# Mutating a minibinder against Commensalibacter ecotin

The target was ecotin from Commensalibacter, a member of a family of bacterial serine protease inhibitors. The site lay mostly on loops, with some neighbouring strand residues, and the binder was a helical protein of 78 residues.

Target sequence: MIFFKKSTVYKNCLLLLTCLSFTLYSHTGQAAEKKDPMAIWPKPEKGYKQVVIQLPMLQNEELYRVELIPEKTIKTDCNRVMISGEMDTKPLTGWGYEYYVLSKINEPASTRMACIPQKIENKAIAIQTNLPFIDYNSKLPLVIYIPKNIHLSYRVWSAGLLHNAEENKNK

Starting binder: SAELYMALLDYRLKKLGPKSKKDRELQKQLKKAFKDYLEKGDKESEKELKKVIKEMRAYSPKYIDVTKGVEKIIKQLQ

A model of the two together, with the target as the first chain:
Amino acid sequence: MIFFKKSTVYKNCLLLLTCLSFTLYSHTGQAAEKKDPMAIWPKPEKGYKQVVIQLPMLQNEELYRVELIPEKTIKTDCNRVMISGEMDTKPLTGWGYEYYVLSKINEPASTRMACIPQKIENKAIAIQTNLPFIDYNSKLPLVIYIPKNIHLSYRVWSAGLLHNAEENKNK
Amino acid sequence: SAELYMALLDYRLKKLGPKSKKDRELQKQLKKAFKDYLEKGDKESEKELKKVIKEMRAYSPKYIDVTKGVEKIIKQLQ
Repeated sequence: MIFFKKSTVYKNCLLLLTCLSFTLYSHTGQAAEKKDPMAIWPKPEKGYKQVVIQLPMLQNEELYRVELIPEKTIKTDCNRVMISGEMDTKPLTGWGYEYYVLSKINEPASTRMACIPQKIENKAIAIQTNLPFIDYNSKLPLVIYIPKNIHLSYRVWSAGLLHNAEENKNK
Repeated sequence: SAELYMALLDYRLKKLGPKSKKDRELQKQLKKAFKDYLEKGDKESEKELKKVIKEMRAYSPKYIDVTKGVEKIIKQLQ
């Protein structure tokens, strides 16, 4: 009498375990079907890479700005080198949220000093661009497309104290 | 992730101009329907989301671009 009751309970426990395994397996399979949320941004063109900056949350983010600093490493001497370029601002289709593309890098310009001693070294040179400072936003990724040989740095700027201005009454 | 898509929606809705009572109601419905769809991903949540999209487009052309953005995410997640 007890033997059949134990066997029935064991079979019911086994069925419950197999249902749990099937449920876990099904959830794992469903999770694997989700697409990369970054897919709404375009894939980089040939020779380009996508750089994504996730900014940390700050109190009063409206008081902060972000400066993008693309850099090209070149062989230099004691002469000062300047590099200019163009950073395009593009809207993410449907959202209007902006992303950035370094579309042009001009040839380096340098001073012509005699360097004594002559020493050649690799130096990262900031590319001067037309891009204004960007609003700080920790809720959305900052997305930039640059050539693969370019490094991207960035700087966060913060507002100083608010000061009253005085009228020039001598006018 | 769902947080990213919701942040994009919030960004775009903030950029739209002055909001009537009807605009506030429709935008609240869109946020809720989109969040529910992103969490559940079932046919019922998708149908409700598409219903709200249709209502918003019928109400004002200013919602055409953002609702196209939402539709692209639906297509990507299928």

At the start, binder helix 1 lay against target P37, I40, W41, W95, Y97, K139, L140 and P141, while helix 4 met W95. Each candidate carried one mutation made on the running best. All structures and binding outcomes here were computed, and none was measured.

## Candidate 1: L8Y

Under L8Y, predicted binding was far worse, and the starting design remained the running best. Binder L8, on helix 1, had nestled among target W41, W95, Y97 and L140. The variant could not be placed reliably on the target, so its contacts were unknown. Tyrosine's larger ring and polar hydroxyl probably fitted this hydrophobic pocket poorly.

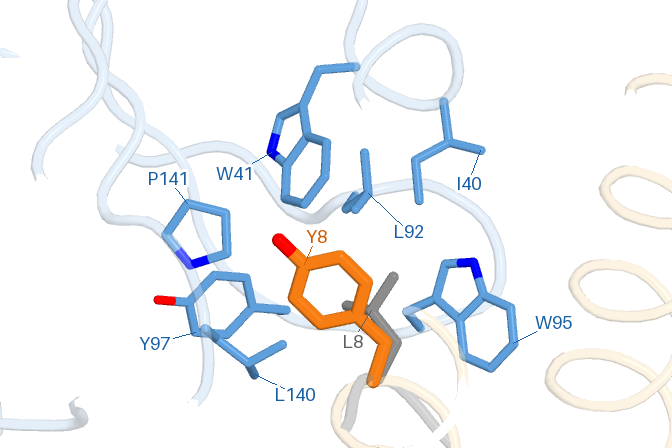
L8Y is overlaid on the earlier design's pose near target W41, W95, Y97 and L140, with the old side chain gray, the new one orange and target residues blue. Here and below, any dashes link polar atoms that lie close in one sampled model; the text follows the consensus of the predictions, so the two can differ.

## Candidate 2: A7N

The A7N variant, modelled in complex with the target, was seemingly a stronger binder and became the running best. Alanine on helix 1 had rested against target K139 and L140. Asparagine kept both contacts and added a hydrogen bond to the K139 backbone. Its amide could pair with exposed main chain as a methyl group cannot, which likely explained the gain.

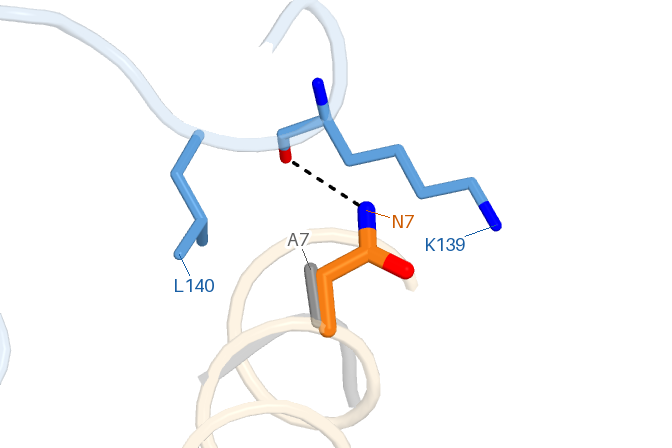
A7N is shown beside target K139 and L140.

## Candidate 3: N7V

As a variant of the running best, N7V was predicted to be a weaker binder, so N7 stayed. Valine still touched target K139 and L140 but could not make the backbone hydrogen bond. Together with alanine, it suggested that asparagine's advantage came from its polar group rather than from added bulk.

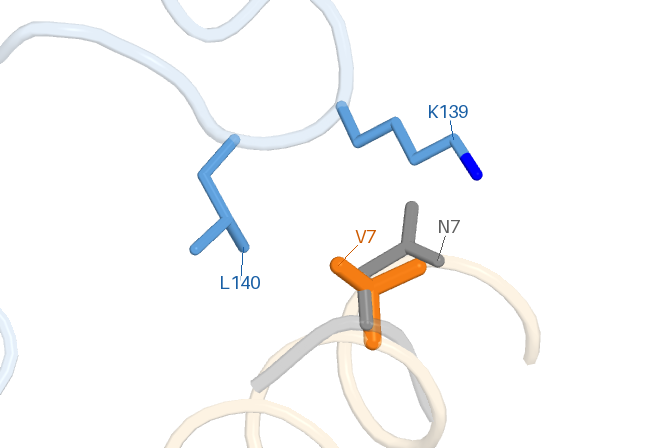
N7V is shown with target K139 and L140.

## Candidate 4: Q76I

Put simply, Q76I made the binder stick more tightly in the prediction, and it was carried forward. Glutamine on helix 4 had only grazed target A39 and I40, whereas isoleucine settled against both, a natural match for two nonpolar side chains. Binder Y5 also gained a hydrogen bond to the backbone of target P37. Either change could have contributed.

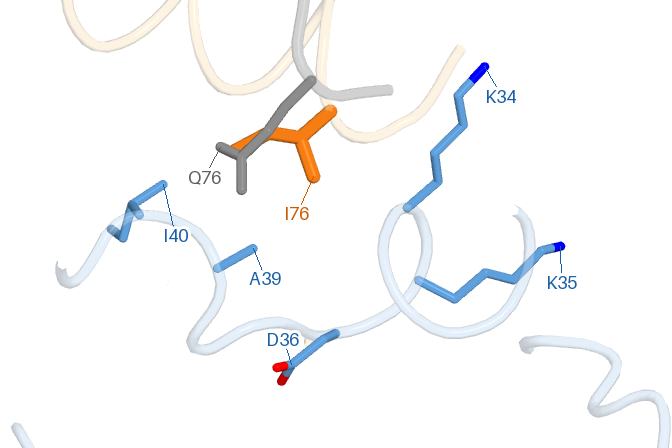
Q76I is shown near target D36, A39 and I40.

## Candidate 5: L77Q

The interaction made by the L77Q variant kept roughly the predicted strength of the running best, and L77 was retained. This leucine, near the end of helix 4, had no consistent contact with the target, and glutamine merely brushed target K35. So peripheral a position apparently tolerated either a polar or a nonpolar side chain.

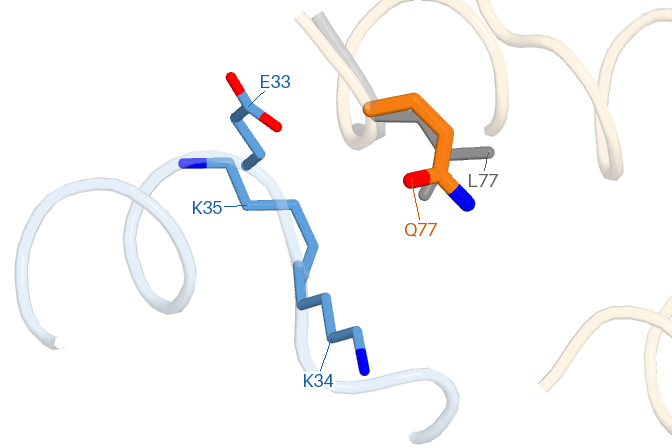
L77Q is shown near target E33, K34 and K35.

## Candidate 6: L8D

Here L8D sharply lowered predicted binding and was dropped. In the running best, binder L8 sat among target L92, W95, Y97 and L140. With aspartate, no trustworthy bound arrangement emerged. Burying a short, charged side chain among nonpolar groups would cost it its water while giving up leucine's packing, a plausible cause of the loss.

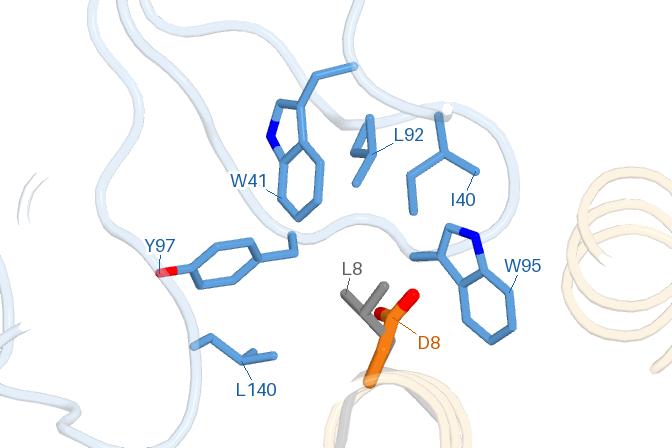
L8D is overlaid on the earlier design's pose among target L92, W95, Y97 and L140.

## Candidate 7: I76V

Under I76V, predicted binding was about the same, and I76 stayed. Isoleucine had reached both target A39 and I40, while the shorter valine reached only A39. This suggested that a nonpolar side chain against A39 was enough and that the reach to I40 was dispensable.

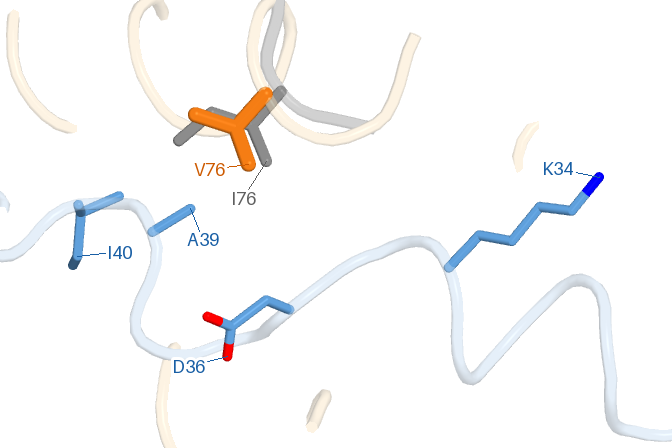
I76V is shown beside target A39 and I40.

## Candidate 8: R12F

The R12F variant, modelled on the target, was seemingly no different as a binder and was not adopted. Arginine on helix 1 had leaned on target W95, and phenylalanine did the same, while binder D65 picked up a contact with target G94. Both side chains can lie against an indole ring, so one may simply have stood in for the other.

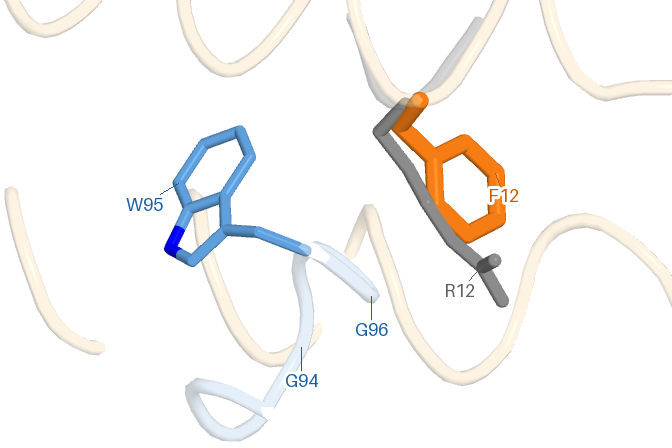
R12F is shown with target G94, W95 and G96.

## Candidate 9: G69N

As a variant of the running best, G69N was computed to bind more weakly, so G69 was kept. Glycine on helix 4 had scarcely met target G94 and W95. Asparagine pressed on both and hydrogen-bonded to the backbone of target T93 and G94, and binder R12 gained a hydrogen bond to the G94 backbone.

Elsewhere, binder Y5 lost its hydrogen bond to target P37, and binder L8 lost touch with target L92 and Y97. The added side chain may have shifted the binder, trading well-buried packing for less valuable polar contacts.

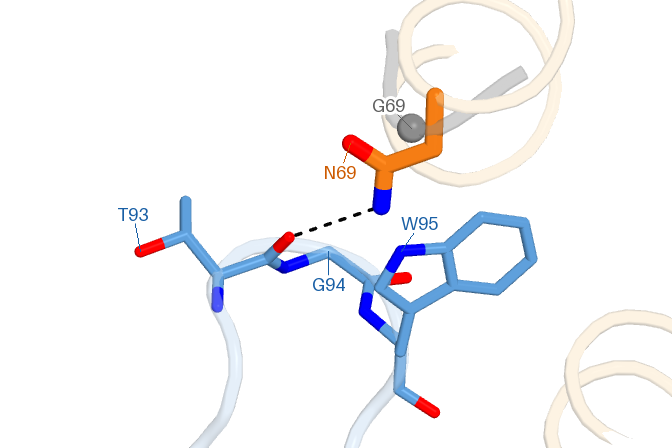
G69N is shown beside target T93, G94 and W95.

## Candidate 10: R12K

Put simply, R12K was predicted to make the binder hold the target more tightly, and it entered the running best. Lysine lay against target W95 as arginine had, and binder D65 gained a contact with target G94. That same contact had appeared under R12F with no benefit, so the contacts did not explain the improvement.

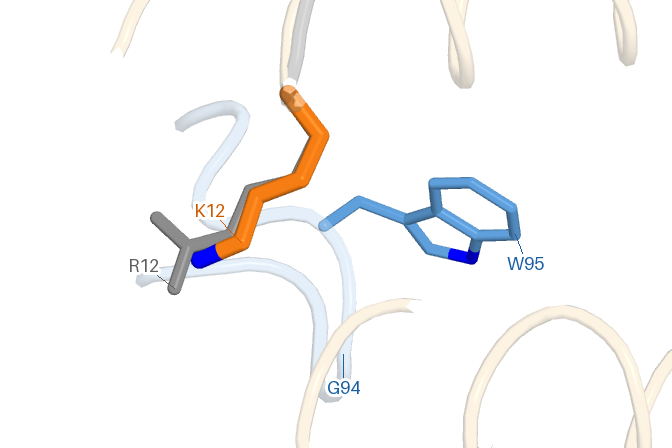
R12K is shown next to target G94 and W95.

## Candidate 11: Y11F

The interaction made by the Y11F variant lost predicted strength against the running best, and Y11 stayed. Both rings, on helix 1, rested on target Y97 and L140. The side chains differed only by a hydroxyl, yet no hydrogen bond to the target had been seen for it, which left the loss unexplained.

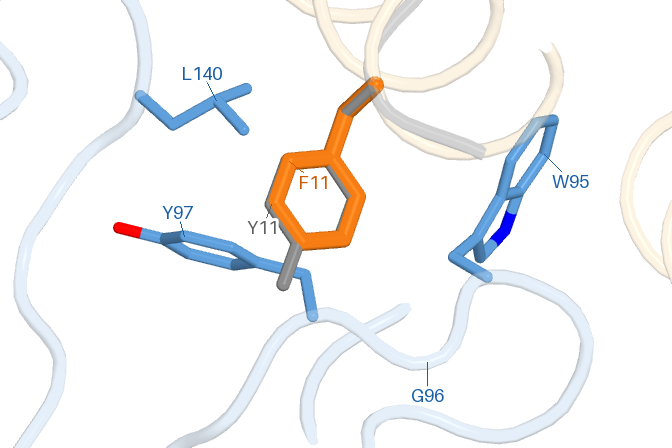
Y11F is shown near target W95, Y97 and L140.

## Candidate 12: S1L

Here S1L lowered predicted binding and was set aside. Serine, in the loop at the binder's N-terminus, had touched target P37, and leucine reached nothing further. The contacts offered no reason for the loss, although serine is generally better suited than leucine to an exposed position at the start of a helix.

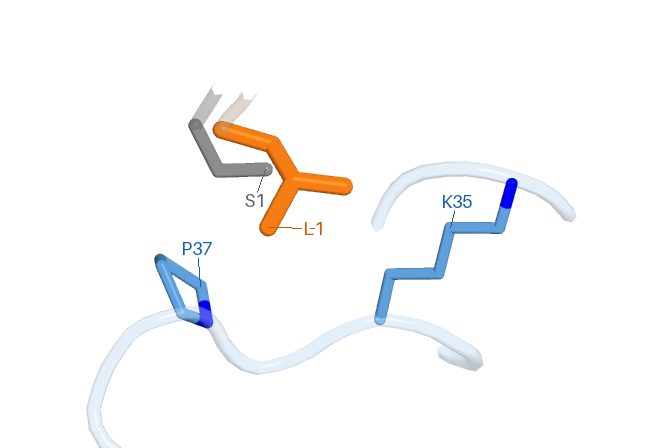
S1L is shown near target K35 and P37.

## Candidate 13: L8V

Under L8V, predicted binding was much worse, so L8 remained. Valine kept target W95 and met I40, but no longer reached L92, Y97 or L140. Helix 4 changed too: binder I73 gained target I40, while binder D65 and V70 lost target G94 and W95, respectively. Valine was probably too short to fill the pocket. With tyrosine and aspartate, this pointed to a need for leucine's size and shape as well as its hydrophobicity.

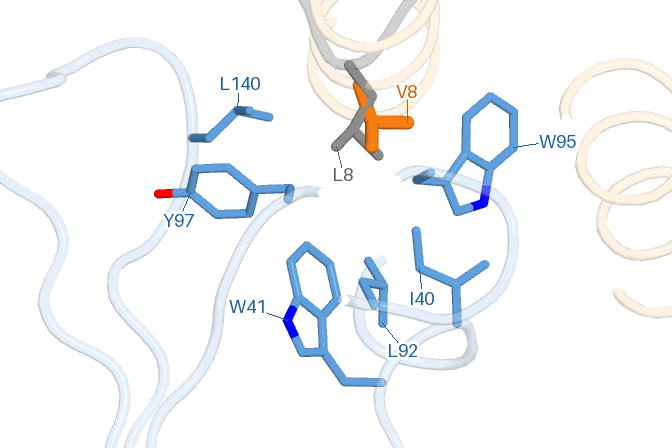
L8V is shown among target I40, L92, W95, Y97 and L140.

## Candidate 14: D65R

The D65R variant, modelled in complex with the target, appeared to be a weaker binder and was not kept. Aspartate on helix 4 had sat against target G94, whereas arginine only skimmed it. The longer side chain may have fitted this turn less well, though an effect of reversing the charge could not be excluded.

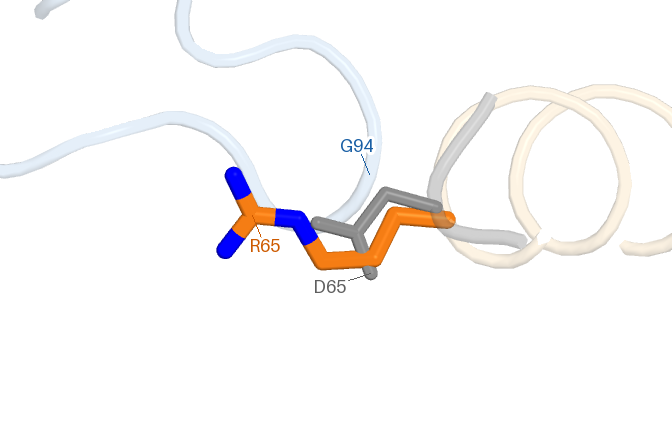
D65R is shown beside target G94.

## Candidate 15: V66L

As a variant of the running best, V66L was a stronger predicted binder and took its place. Both side chains, on helix 4, packed against target W95, so the gain involved no new partner. Leucine's extra carbon may have covered the indole more fully, and leucine also tends to favor helices more than valine does.

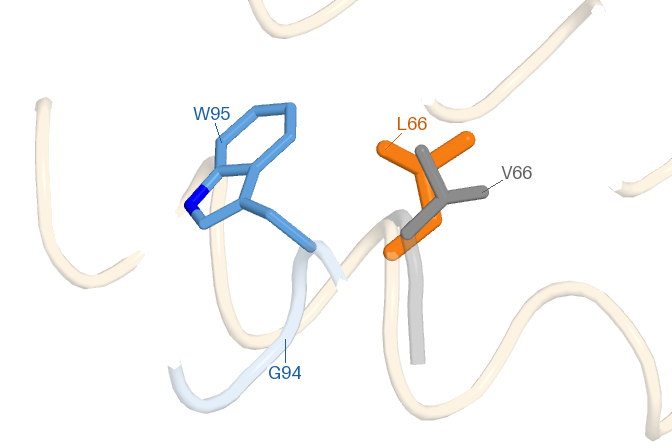
V66L is shown with target G94 and W95.

## Candidate 16: L8Y

Put simply, L8Y made the binder stick far less tightly in the prediction, and the running best was unchanged. Leucine had again been lodged among target L92, W95, Y97 and L140, and tyrosine again yielded no dependable complex. The mutations gathered since the first candidate had apparently made no room for the ring.

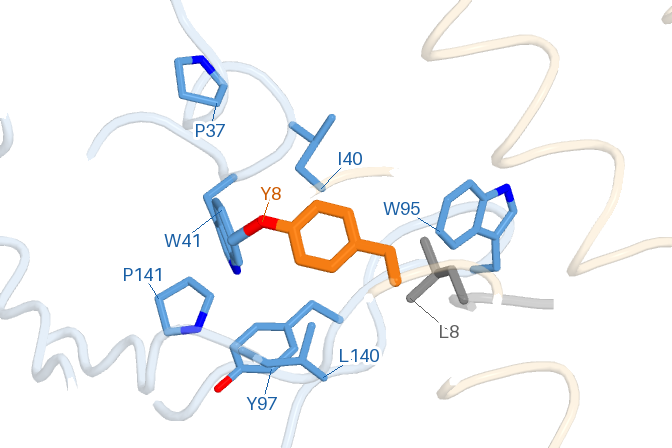
L8Y is shown near target W41, W95, Y97 and L140.

## Candidate 17: L4F

The interaction made by the L4F variant lost a great deal of predicted strength, so L4 was retained. Leucine on helix 1 had fitted against target P37, W41 and P141. Phenylalanine kept these and added I40, but binder Y5 lost its hydrogen bond to P37 and its contact with I40, and binder L8 lost target L92. The larger ring likely displaced its neighbours on the helix.

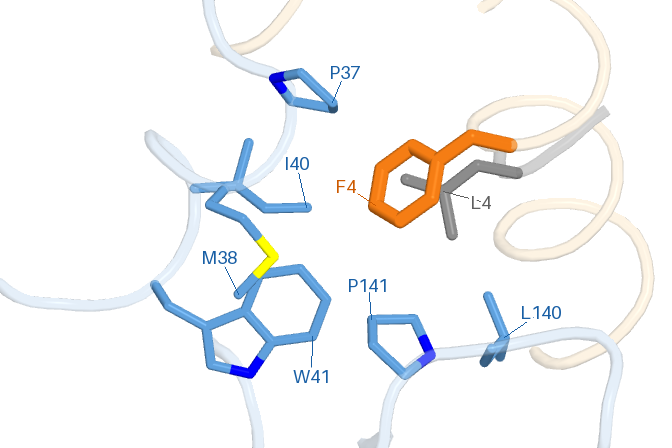
L4F is shown among target P37, I40, W41 and P141.

## Candidate 18: K72Y

Here K72Y kept predicted binding about steady and was not carried forward. Lysine on helix 4 had hardly reached target I40. Tyrosine lay against it, but binder I76 lost its own contact with I40, so the ring seemed to have replaced packing rather than added to it.

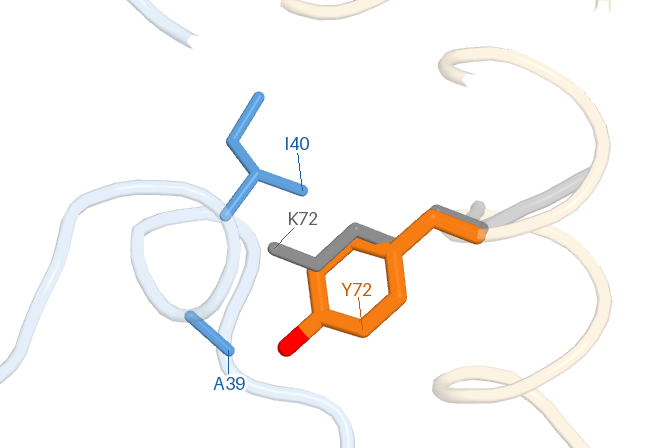
K72Y is shown near target A39 and I40.

## The final design

The best design overall combined A7N, R12K, V66L and Q76I. It was predicted to bind far better than the start, and its interface was modelled with confidence.

Final binder: SAELYMNLLDYKLKKLGPKSKKDRELQKQLKKAFKDYLEKGDKESEKELKKVIKEMRAYSPKYIDLTKGVEKIIKILQ

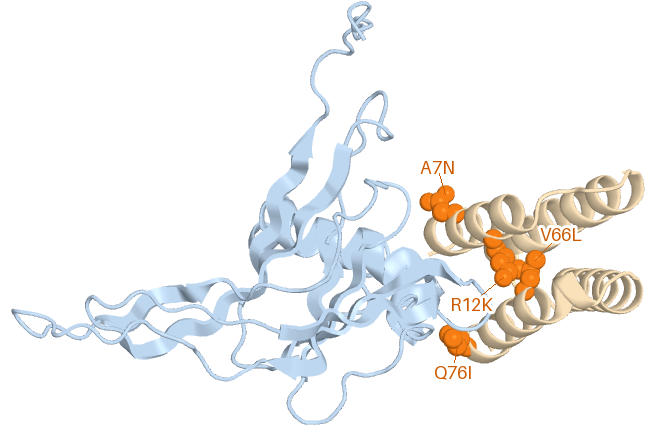
The whole final complex is shown with the target pale blue, the binder pale orange and the side chains that differ from the start as orange spheres.

## What this target wanted from a binder

The predictions favored a hydrophobic interface anchored by two binder leucines: L8 among target L92, W95, Y97 and L140, and L4 against target P37, W41 and P141. Target W95 was also surrounded by binder L9, K12, F34, L66, V70 and I73. There, leucine was preferred to valine at binder position 66, and lysine to arginine or phenylalanine at 12.

Around this core, the models favored asparagine at binder position 7 for a hydrogen bond to the target K139 backbone, and isoleucine or valine at 76 against target A39. They kept tyrosine at 11, and binder Y5, though never varied, bonded to the target P37 backbone. Positions 72 and 77 tolerated the substitutions tried.

The predictions argued most strongly against a larger, smaller or charged residue at binder position 8 and against phenylalanine at 4. They also disfavored leucine at 1, phenylalanine at 11, arginine at 65 and asparagine in place of G69. New contacts were a poor bargain when they came with losses at binder L8 and Y5.